Q: The target is a DUF86 domain-containing protein from Eggerthellaceae.

Target sequence: MRWCCMRQAARDNDQLGVIIRYCERLAASLDRFGRSYECFCGDIPFQDSCSLCLIQIGEAVARLSDEFKMAYPQIEWRRIYGMRCHLVHGYEMFDAEIAWDAIENEVPPLEAFCREHYVEGD

Starting minibinder: MREELEQAAEELYQEFAGAKDARVPKTLLQLAKITMAGIERSDSPEFFREATALLEEGRERLRAARDDPAEMVRILEELIREMKRLIDEDAARR

Co-folded model of the target and the binder:
Amino acid sequence: MRWCCMRQAARDNDQLGVIIRYCERLAASLDRFGRSYECFCGDIPFQDSCSLCLIQIGEAVARLSDEFKMAYPQIEWRRIYGMRCHLVHGYEMFDAEIAWDAIENEVPPLEAFCREHYVEGD
Amino acid sequence: MREELEQAAEELYQEFAGAKDARVPKTLLQLAKITMAGIERSDSPEFFREATALLEEGRERLRAARDDPAEMVRILEELIREMKRLIDEDAARR
Repeated sequence: MRWCCMRQAARDNDQLGVIIRYCERLAASLDRFGRSYECFCGDIPFQDSCSLCLIQIGEAVARLSDEFKMAYPQIEWRRIYGMRCHLVHGYEMFDAEIAWDAIENEVPPLEAFCREHYVEGD
Repeated sequence: MREELEQAAEELYQEFAGAKDARVPKTLLQLAKITMAGIERSDSPEFFREATALLEEGRERLRAARDDPAEMVRILEELIREMKRLIDEDAARR
């Protein structure tokens, strides 16, 4: 408890790093399989690769402290978590449109935010 | 002695984490991370005493500079460099 503030800040920072890493993995999947919705809809391995990245990003967002998220209300944290929930619960009934919308519209501003605030190194 | 260093680091962080210029909280977190790494790597009472004194002195310098974010960042960067030096010296003594 005595180190709560400093250690929480360090843990939140670690989660920003996790988000960045999975954003990079997502980009690698897009480069490998194609950067079009048409390709995405027809390619189950592509969908699976991207979905794992999106789920991990959402998990990292869920692990961010409430204090951190309240300090940065310009990021729609609940929407990102909701996206993760849809992907997890709808995996057998995969919704490519929800996933692709996240790839195009939710990830880029989140990634830019994380890169701006992330403190590298140990 | 370890607890004293942890306390000094936490108090310094808490006092200045709310600074309005974003450069200050970012550099402050960097100092916090280096200090926590040093705490984890050392069992040396000499390191704990030296690092505590550094942070206590640094805290006073930061208070004196509180209206000058550029100076606060400069002080924090000096503290980071000095903390790294203490960590390296501690490792070399073992």

A: Every structure and outcome here is a computational prediction, and none has been measured.

Q: What does K33M/A37R do to the binder?

A: The design ranks better and becomes the baseline. Both positions are on the binder's second helix. M33 rests against the target's V119, as lysine did, while R37 only grazes the target's G121 and D122. An uncharged methionine may be a more natural neighbor for valine, and arginine may suit the acidic end of the target, but the mutations arrive together, so neither can claim the gain.

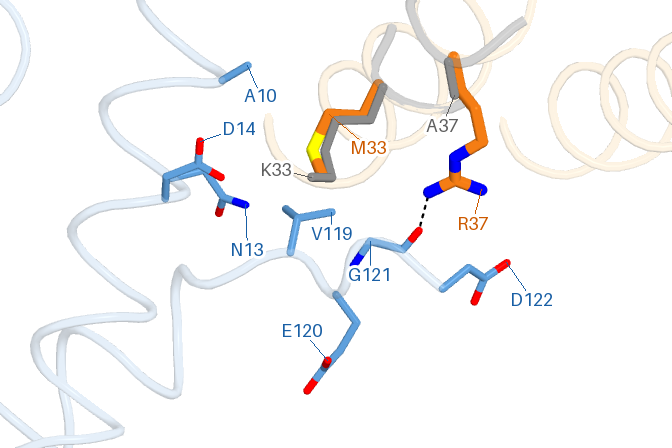
K33M/A37R near the target's V119, G121 and D122, with old side chains gray, new ones orange and target residues blue. These views use one predicted model apiece and draw its polar contacts as dashes; a bond that most other predictions lack is treated as absent in the text.

Q: How does E6K/K26D compare with that baseline?

A: It ranks worse. On the first helix, the binder's E6 forms a salt bridge with the target's R7, whereas K6 lies against the target's W3. On the second, K26 hydrogen-bonds to the backbone of the target's E116 and touches V119, and the shorter D26 trades these for a hydrogen bond to the target's H117. Each mutation reverses a charge, and either could be responsible.

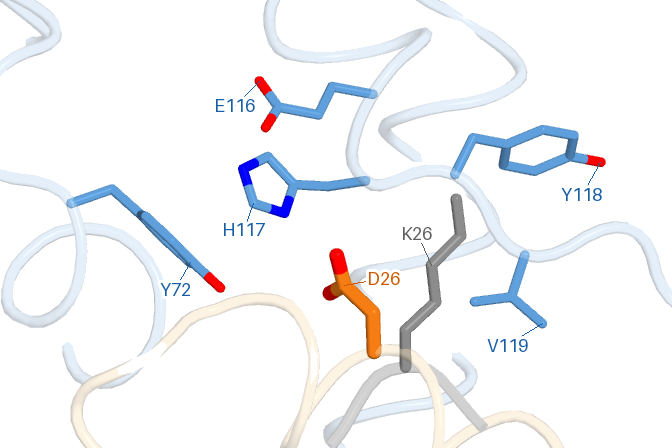
K26D beside the target's E116, H117 and V119.

Q: And A9F, in the first helix?

A: That ranks far worse. Phenylalanine touches the target's M6, just as alanine does, but the binder's E10 loses its hydrogen bond to the M6 backbone and its Y13 loses contact with the target's A9. The ring seems too bulky for the spot, disturbing its neighbors without finding a new partner.

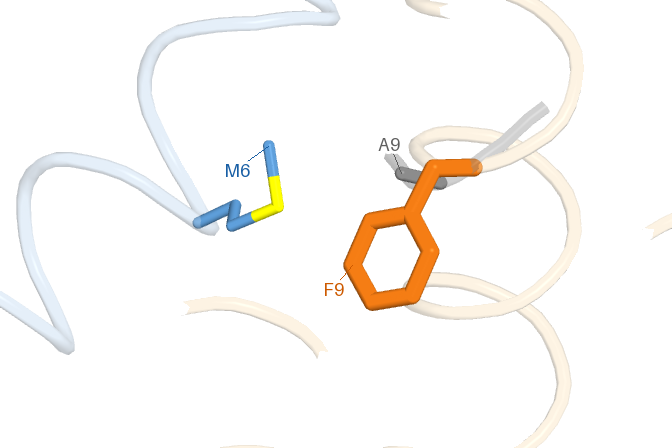
A9F next to the target's M6.

Q: What happens with A22L?

A: The design ranks better, and L22 joins the baseline. Alanine at this position on the second helix makes no lasting contact with the target, while leucine settles against the target's E116 and H117. Even polar residues have carbon surfaces that a hydrophobic side chain can cover, and leucine appears long enough to reach them.

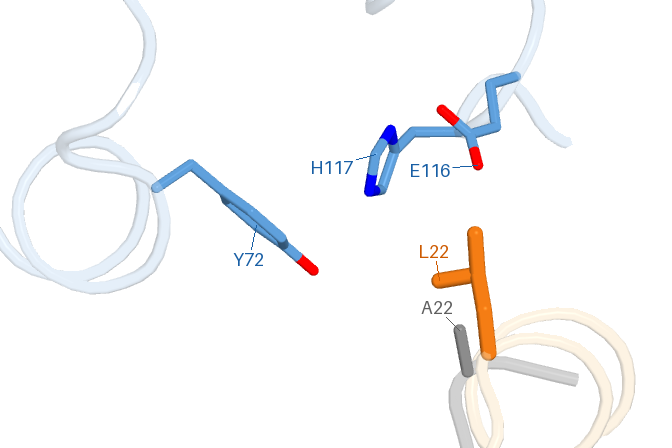
A22L with the target's Y72, E116 and H117.

Q: Does Y13F change anything?

A: The ranking stays about the same, so the baseline keeps tyrosine. Either ring, projecting from the first helix, lies against the target's C5, M6 and A9. Phenylalanine is tyrosine without the hydroxyl, which suggests that this group contributes little here.

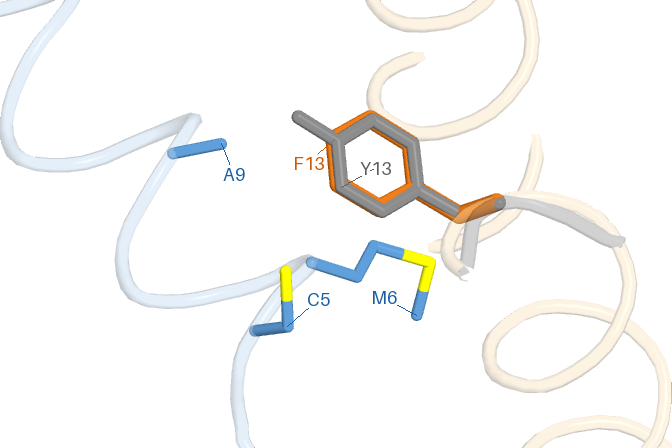
Y13F against the target's C5, M6 and A9.

Q: What about T35S?

A: It ranks about level with the baseline and is not kept. Position 35 is on the binder's second helix, but neither threonine nor serine engages the target consistently. Removing a methyl group there appears to matter little.

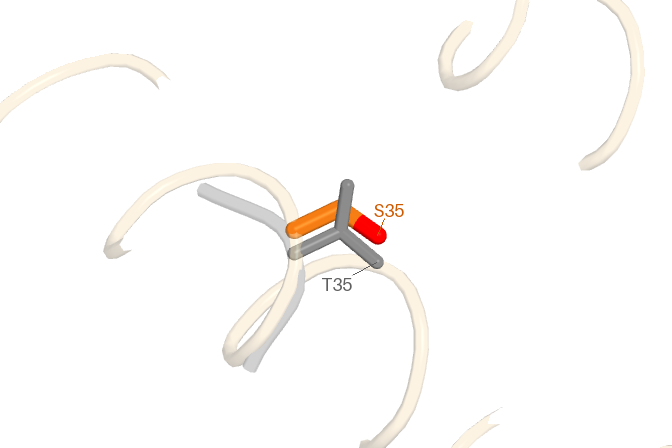
T35S, with no target residue near enough to draw.

Q: How does E10G/L29Y fare?

A: Far worse than the baseline. The binder's E10, on the first helix, touches the target's W3 and M6 and hydrogen-bonds to the M6 backbone; glycine has no side chain to do this and merely brushes the target's R2 and M6. On the second helix, Y29 keeps leucine's contacts with the target's A9, N13 and V119 and adds A10. The binder's E11, M33 and M36 also pick up new partners, which hints at a shifted fit. The lost hydrogen bond, glycine's poor helix propensity and tyrosine's bulk are all plausible causes that this pair cannot separate.

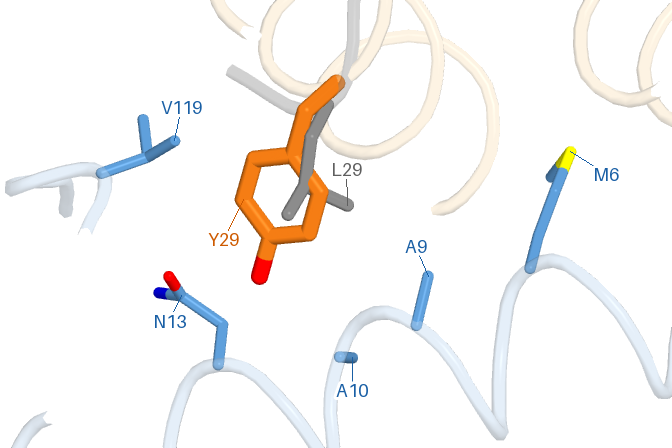
L29Y among the target's A9, A10, N13 and V119.

Q: What comes of K26F?

A: This design ranks far worse. In the baseline, the binder's K26 runs along the target's H117 and V119 and donates a hydrogen bond to the E116 backbone. With phenylalanine, the prediction cannot place the binder reliably, so there are no new contacts to interpret. A rigid ring has no way to donate that bond, which may be part of the problem.

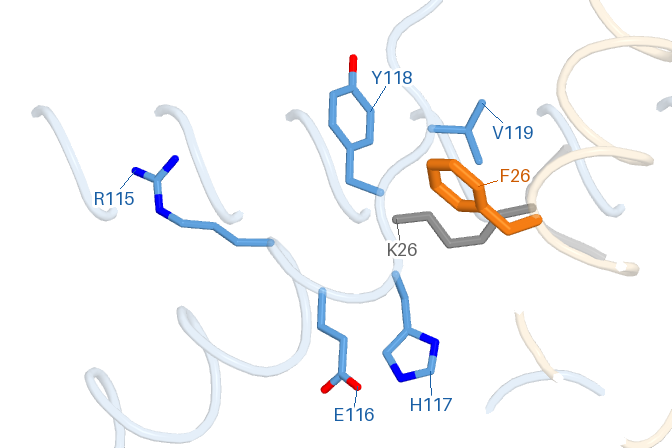
K26F with the target's stretch from R115 to V119.

Q: And P25R, right next door?

A: It ranks better, so R25 is carried forward. Proline makes no persistent contact with the target, whereas arginine reaches out to hydrogen-bond with Y72, in a target loop. The binder's K26 also gains a hydrogen bond to the backbone of the target's Y118, and M33 makes firmer contact with V119. The benefit could come from the new polar contact, from relieving proline's constraint on the second helix, or both.

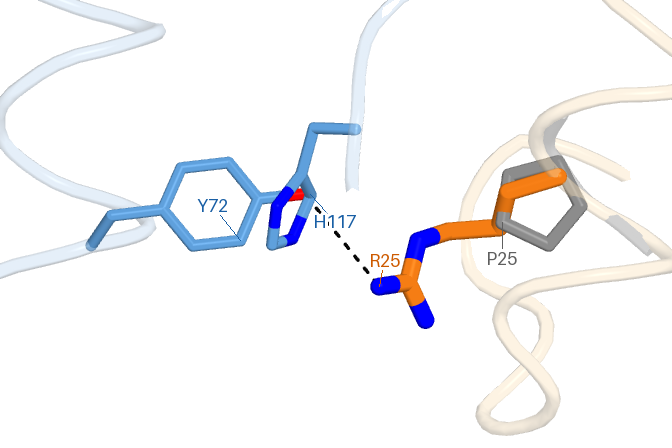
P25R near the target's Y72 and H117.

Q: Where does L29F land?

A: It ranks far worse than the new baseline. The binder's L29 sits between two parts of the target, A9 and N13 on one side and V119 on the other. Phenylalanine keeps these contacts and adds the target's A10, but the binder's K26 loses H117, M33 moves from V119 to A10, and E6 and I39 pick up the target's R2 and W3. The larger ring probably forces the binder to sit differently, so the extra contacts do not mean a better fit.

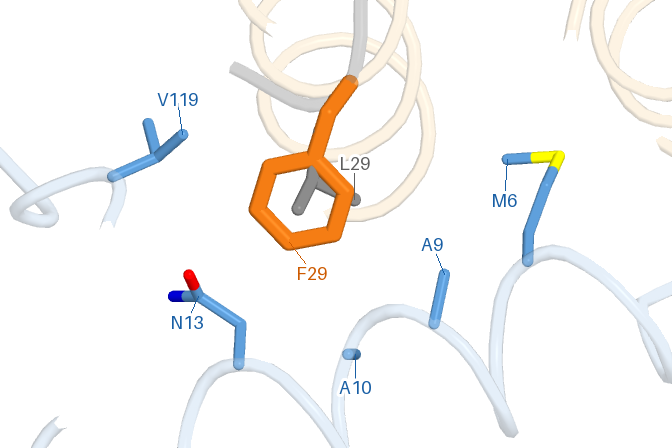
L29F with the target's A9, A10, N13 and V119.

Q: What is the effect of L22V?

A: The design ranks worse, and leucine stays. The binder's L22 lies against the target's E116 and H117, which valine only skims. Valine is hydrophobic too, but a carbon shorter. Together with the alanine result, this suggests that the position needs reach.

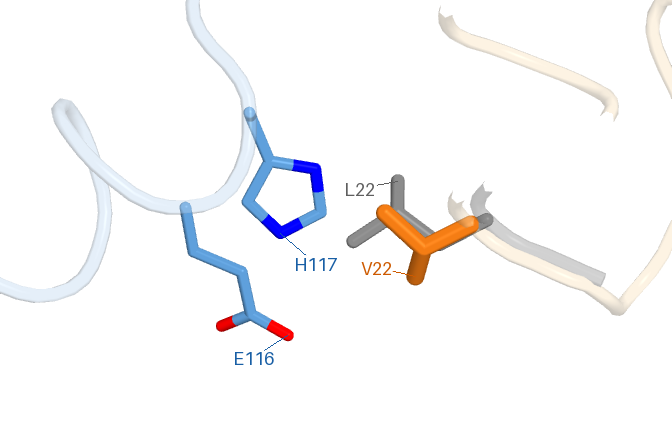
L22V beside the target's E116 and H117.

Q: How about E10K/M33Q?

A: That pair ranks far worse. The binder's E10 nestles against the target's W3, C5 and M6 and accepts hydrogen bonds from the C5 and M6 backbone. Lysine is a donor, cannot take over that role, and makes only glancing contact with W3 and M6. Meanwhile the polar Q33 hardly reaches the target's N13 and V119, where methionine sat against V119. The binder's K26 also loses its bond to the target's Y118, and its E40 loses a salt bridge with the target's R7. Either mutation could drive the drop.

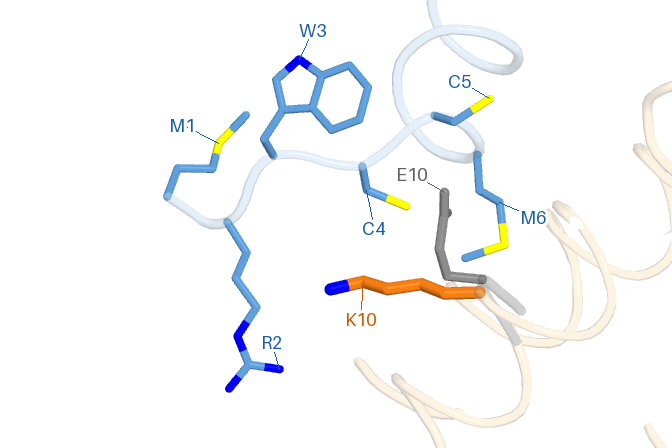
E10K with the target's first residues, M1 to M6.

Q: What does E10D give?

A: Little difference in ranking, and the baseline keeps glutamate. Aspartate no longer touches the target's W3, but it still contacts C5 and M6 and hydrogen-bonds to their backbone. Backbone NH groups at the start of a helix lack their usual partners, and a carboxylate caps them well. That role seems to matter more than the length of the side chain.

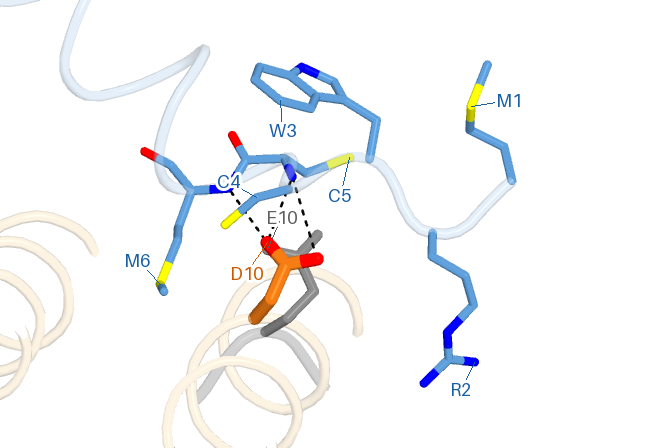
E10D by the target's W3, C5 and M6.

Q: And L29Y on its own?

A: It ranks far worse. Much like phenylalanine, tyrosine adds the target's A10 to leucine's contacts, while the binder's K26 loses H117 and M33 swaps V119 for A10. The binder's E40 loses its salt bridge with the target's R7, although E10 gains a bond to the target's C4 backbone and I39 meets W3. With both rings faring badly, bulk is a likelier cause than the hydroxyl. Tyrosine could also account for the earlier E10G/L29Y result, leaving the cost of glycine unknown.

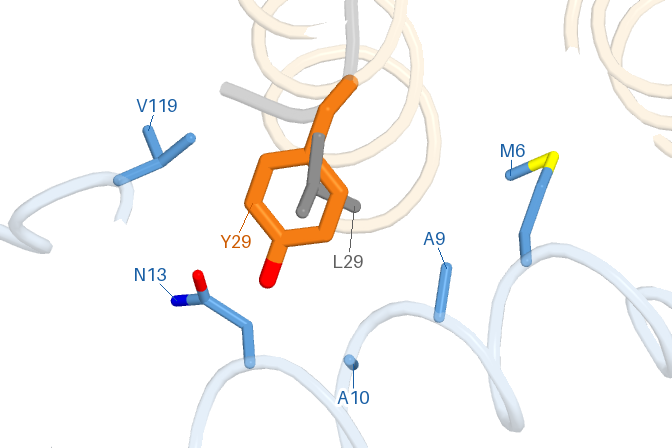
L29Y with the target's M6, A9, A10, N13 and V119.

Q: How does Y13W do?

A: The design ranks about the same and is not adopted. Tryptophan covers the target's C5, M6 and A9, as tyrosine does, and adds a hydrogen bond to the backbone of the target's C4. That bond brings no clear gain, but the binder's position 13 apparently has room for a larger ring.

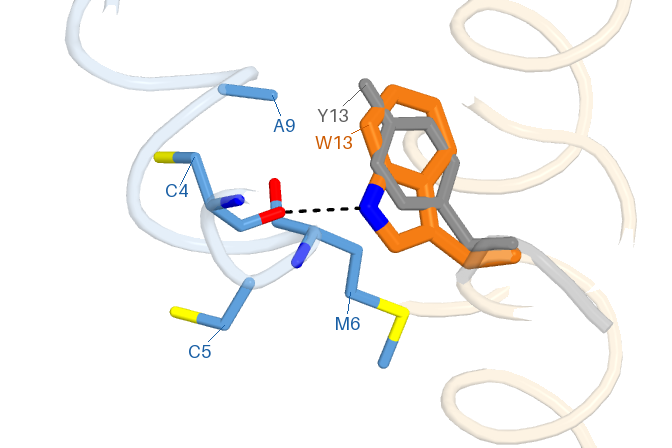
Y13W alongside the target's C4, C5, M6 and A9.

Q: What about E3T?

A: The ranking is essentially unchanged, so E3 stays. Near the start of the binder's first helix, neither residue keeps hold of the target. The salt bridge between the binder's E40 and the target's R7 disappears, for no reason evident in the contacts, and its absence seems to cost little.

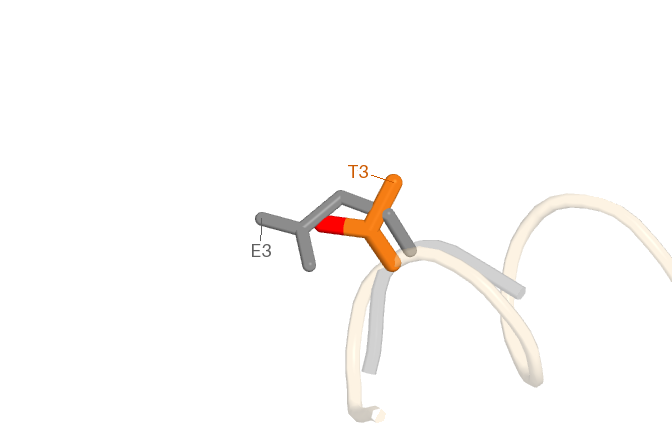
E3T, with no target residue in drawing range.

Q: What happens with L22A/K26R?

A: It ranks far worse. Alanine gives up leucine's contact with the target's E116 and only grazes H117. R26 still touches the target's H117 and V119 and bonds to the E116 backbone, but it lacks lysine's bond to Y118. Farther away, the binder's M36 and E40 lose the target's R7, and its K84 loses a salt bridge with the target's D122. The earlier results at position 22 suggest that removing leucine explains some of this; arginine's share is uncertain.

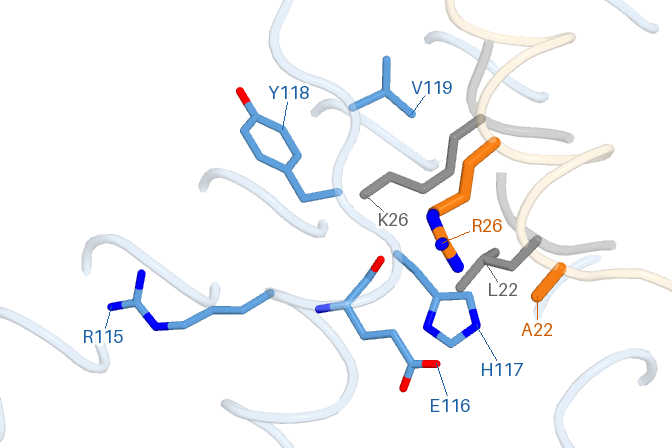
L22A/K26R along the target's R115 to V119.

Q: And Y13E?

A: This one ranks far worse than the baseline. Glutamate still meets the target's C5 and M6 but not its A9, and the binder's K26 loses its bond to the target's Y118 backbone. Since tyrosine, phenylalanine and tryptophan all rank alike, this nonpolar patch seems to favor a broad ring over a narrower, charged side chain.

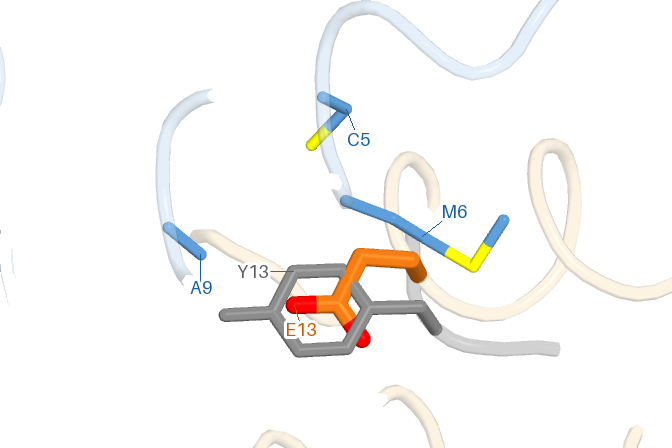
Y13E facing the target's C5, M6 and A9.

Q: Does E6D make a difference?

A: The design ranks on a par with the baseline, which stands. Here the binder's E6 has no consistent target partner. D6 forms a salt bridge with the target's R7, while the binder's E40 loses its own bridge to that residue. One acidic partner replaces another, which may explain the even result.

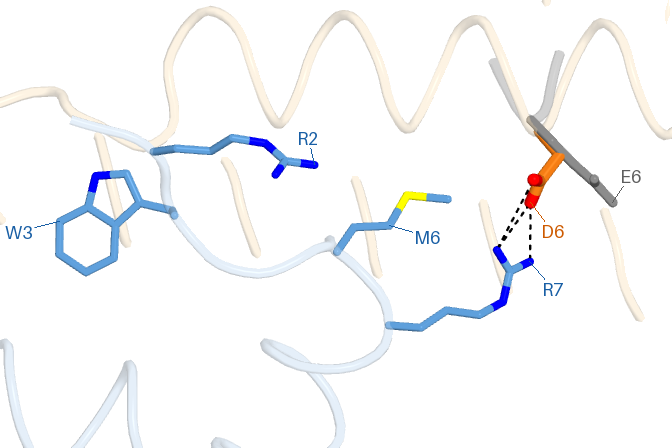
E6D near the target's W3, M6 and R7.

Q: Which design is best overall?

A: The baseline carrying A22L/P25R/K33M/A37R. It ranks far better than the starting design, and its interface is predicted with confidence.

Final sequence: MREELEQAAEELYQEFAGAKDLRVRKTLLQLAMITMRGIERSDSPEFFREATALLEEGRERLRAARDDPAEMVRILEELIREMKRLIDEDAARR

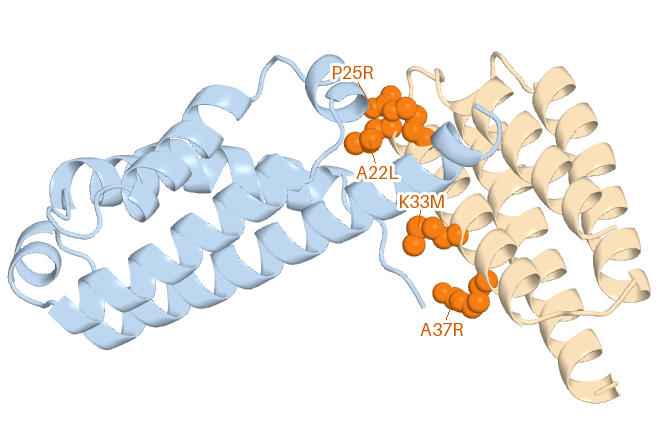
The whole final complex, with the target pale blue, the binder pale orange and side chains that differ from the start as orange spheres.

Q: So what does this target want from a binder?

A: The predictions favor a binder that spans both ends of the target's chain. On the binder's first helix, they favor a small residue at 9 beside the target's M6, an acidic one at 10 to accept hydrogen bonds from the C5 and M6 backbone, and an aromatic ring at 13 over the target's C5, M6 and A9.

On the second helix, they favor leucine at 22 to reach the target's E116 and H117, arginine at 25 for Y72, lysine at 26 for the E116 and Y118 backbone, and leucine at 29 between the target's A9, N13 and V119. The binder's M33 and R37 are supported only as a pair. Its Q14, Q30, A32, M36 and K84 also contact the target but go untested, while the salt bridge from its E40 appears dispensable.

The mutations to avoid are aromatic rings at binder positions 9, 26 and 29, a shorter side chain at 22, and glutamate at 13. Charge reversals at 6, 10 and 26 are suspect, though each appears only alongside another mutation. Throughout, a new contact is no guarantee of a gain, especially when the side chain making it unsettles its neighbors.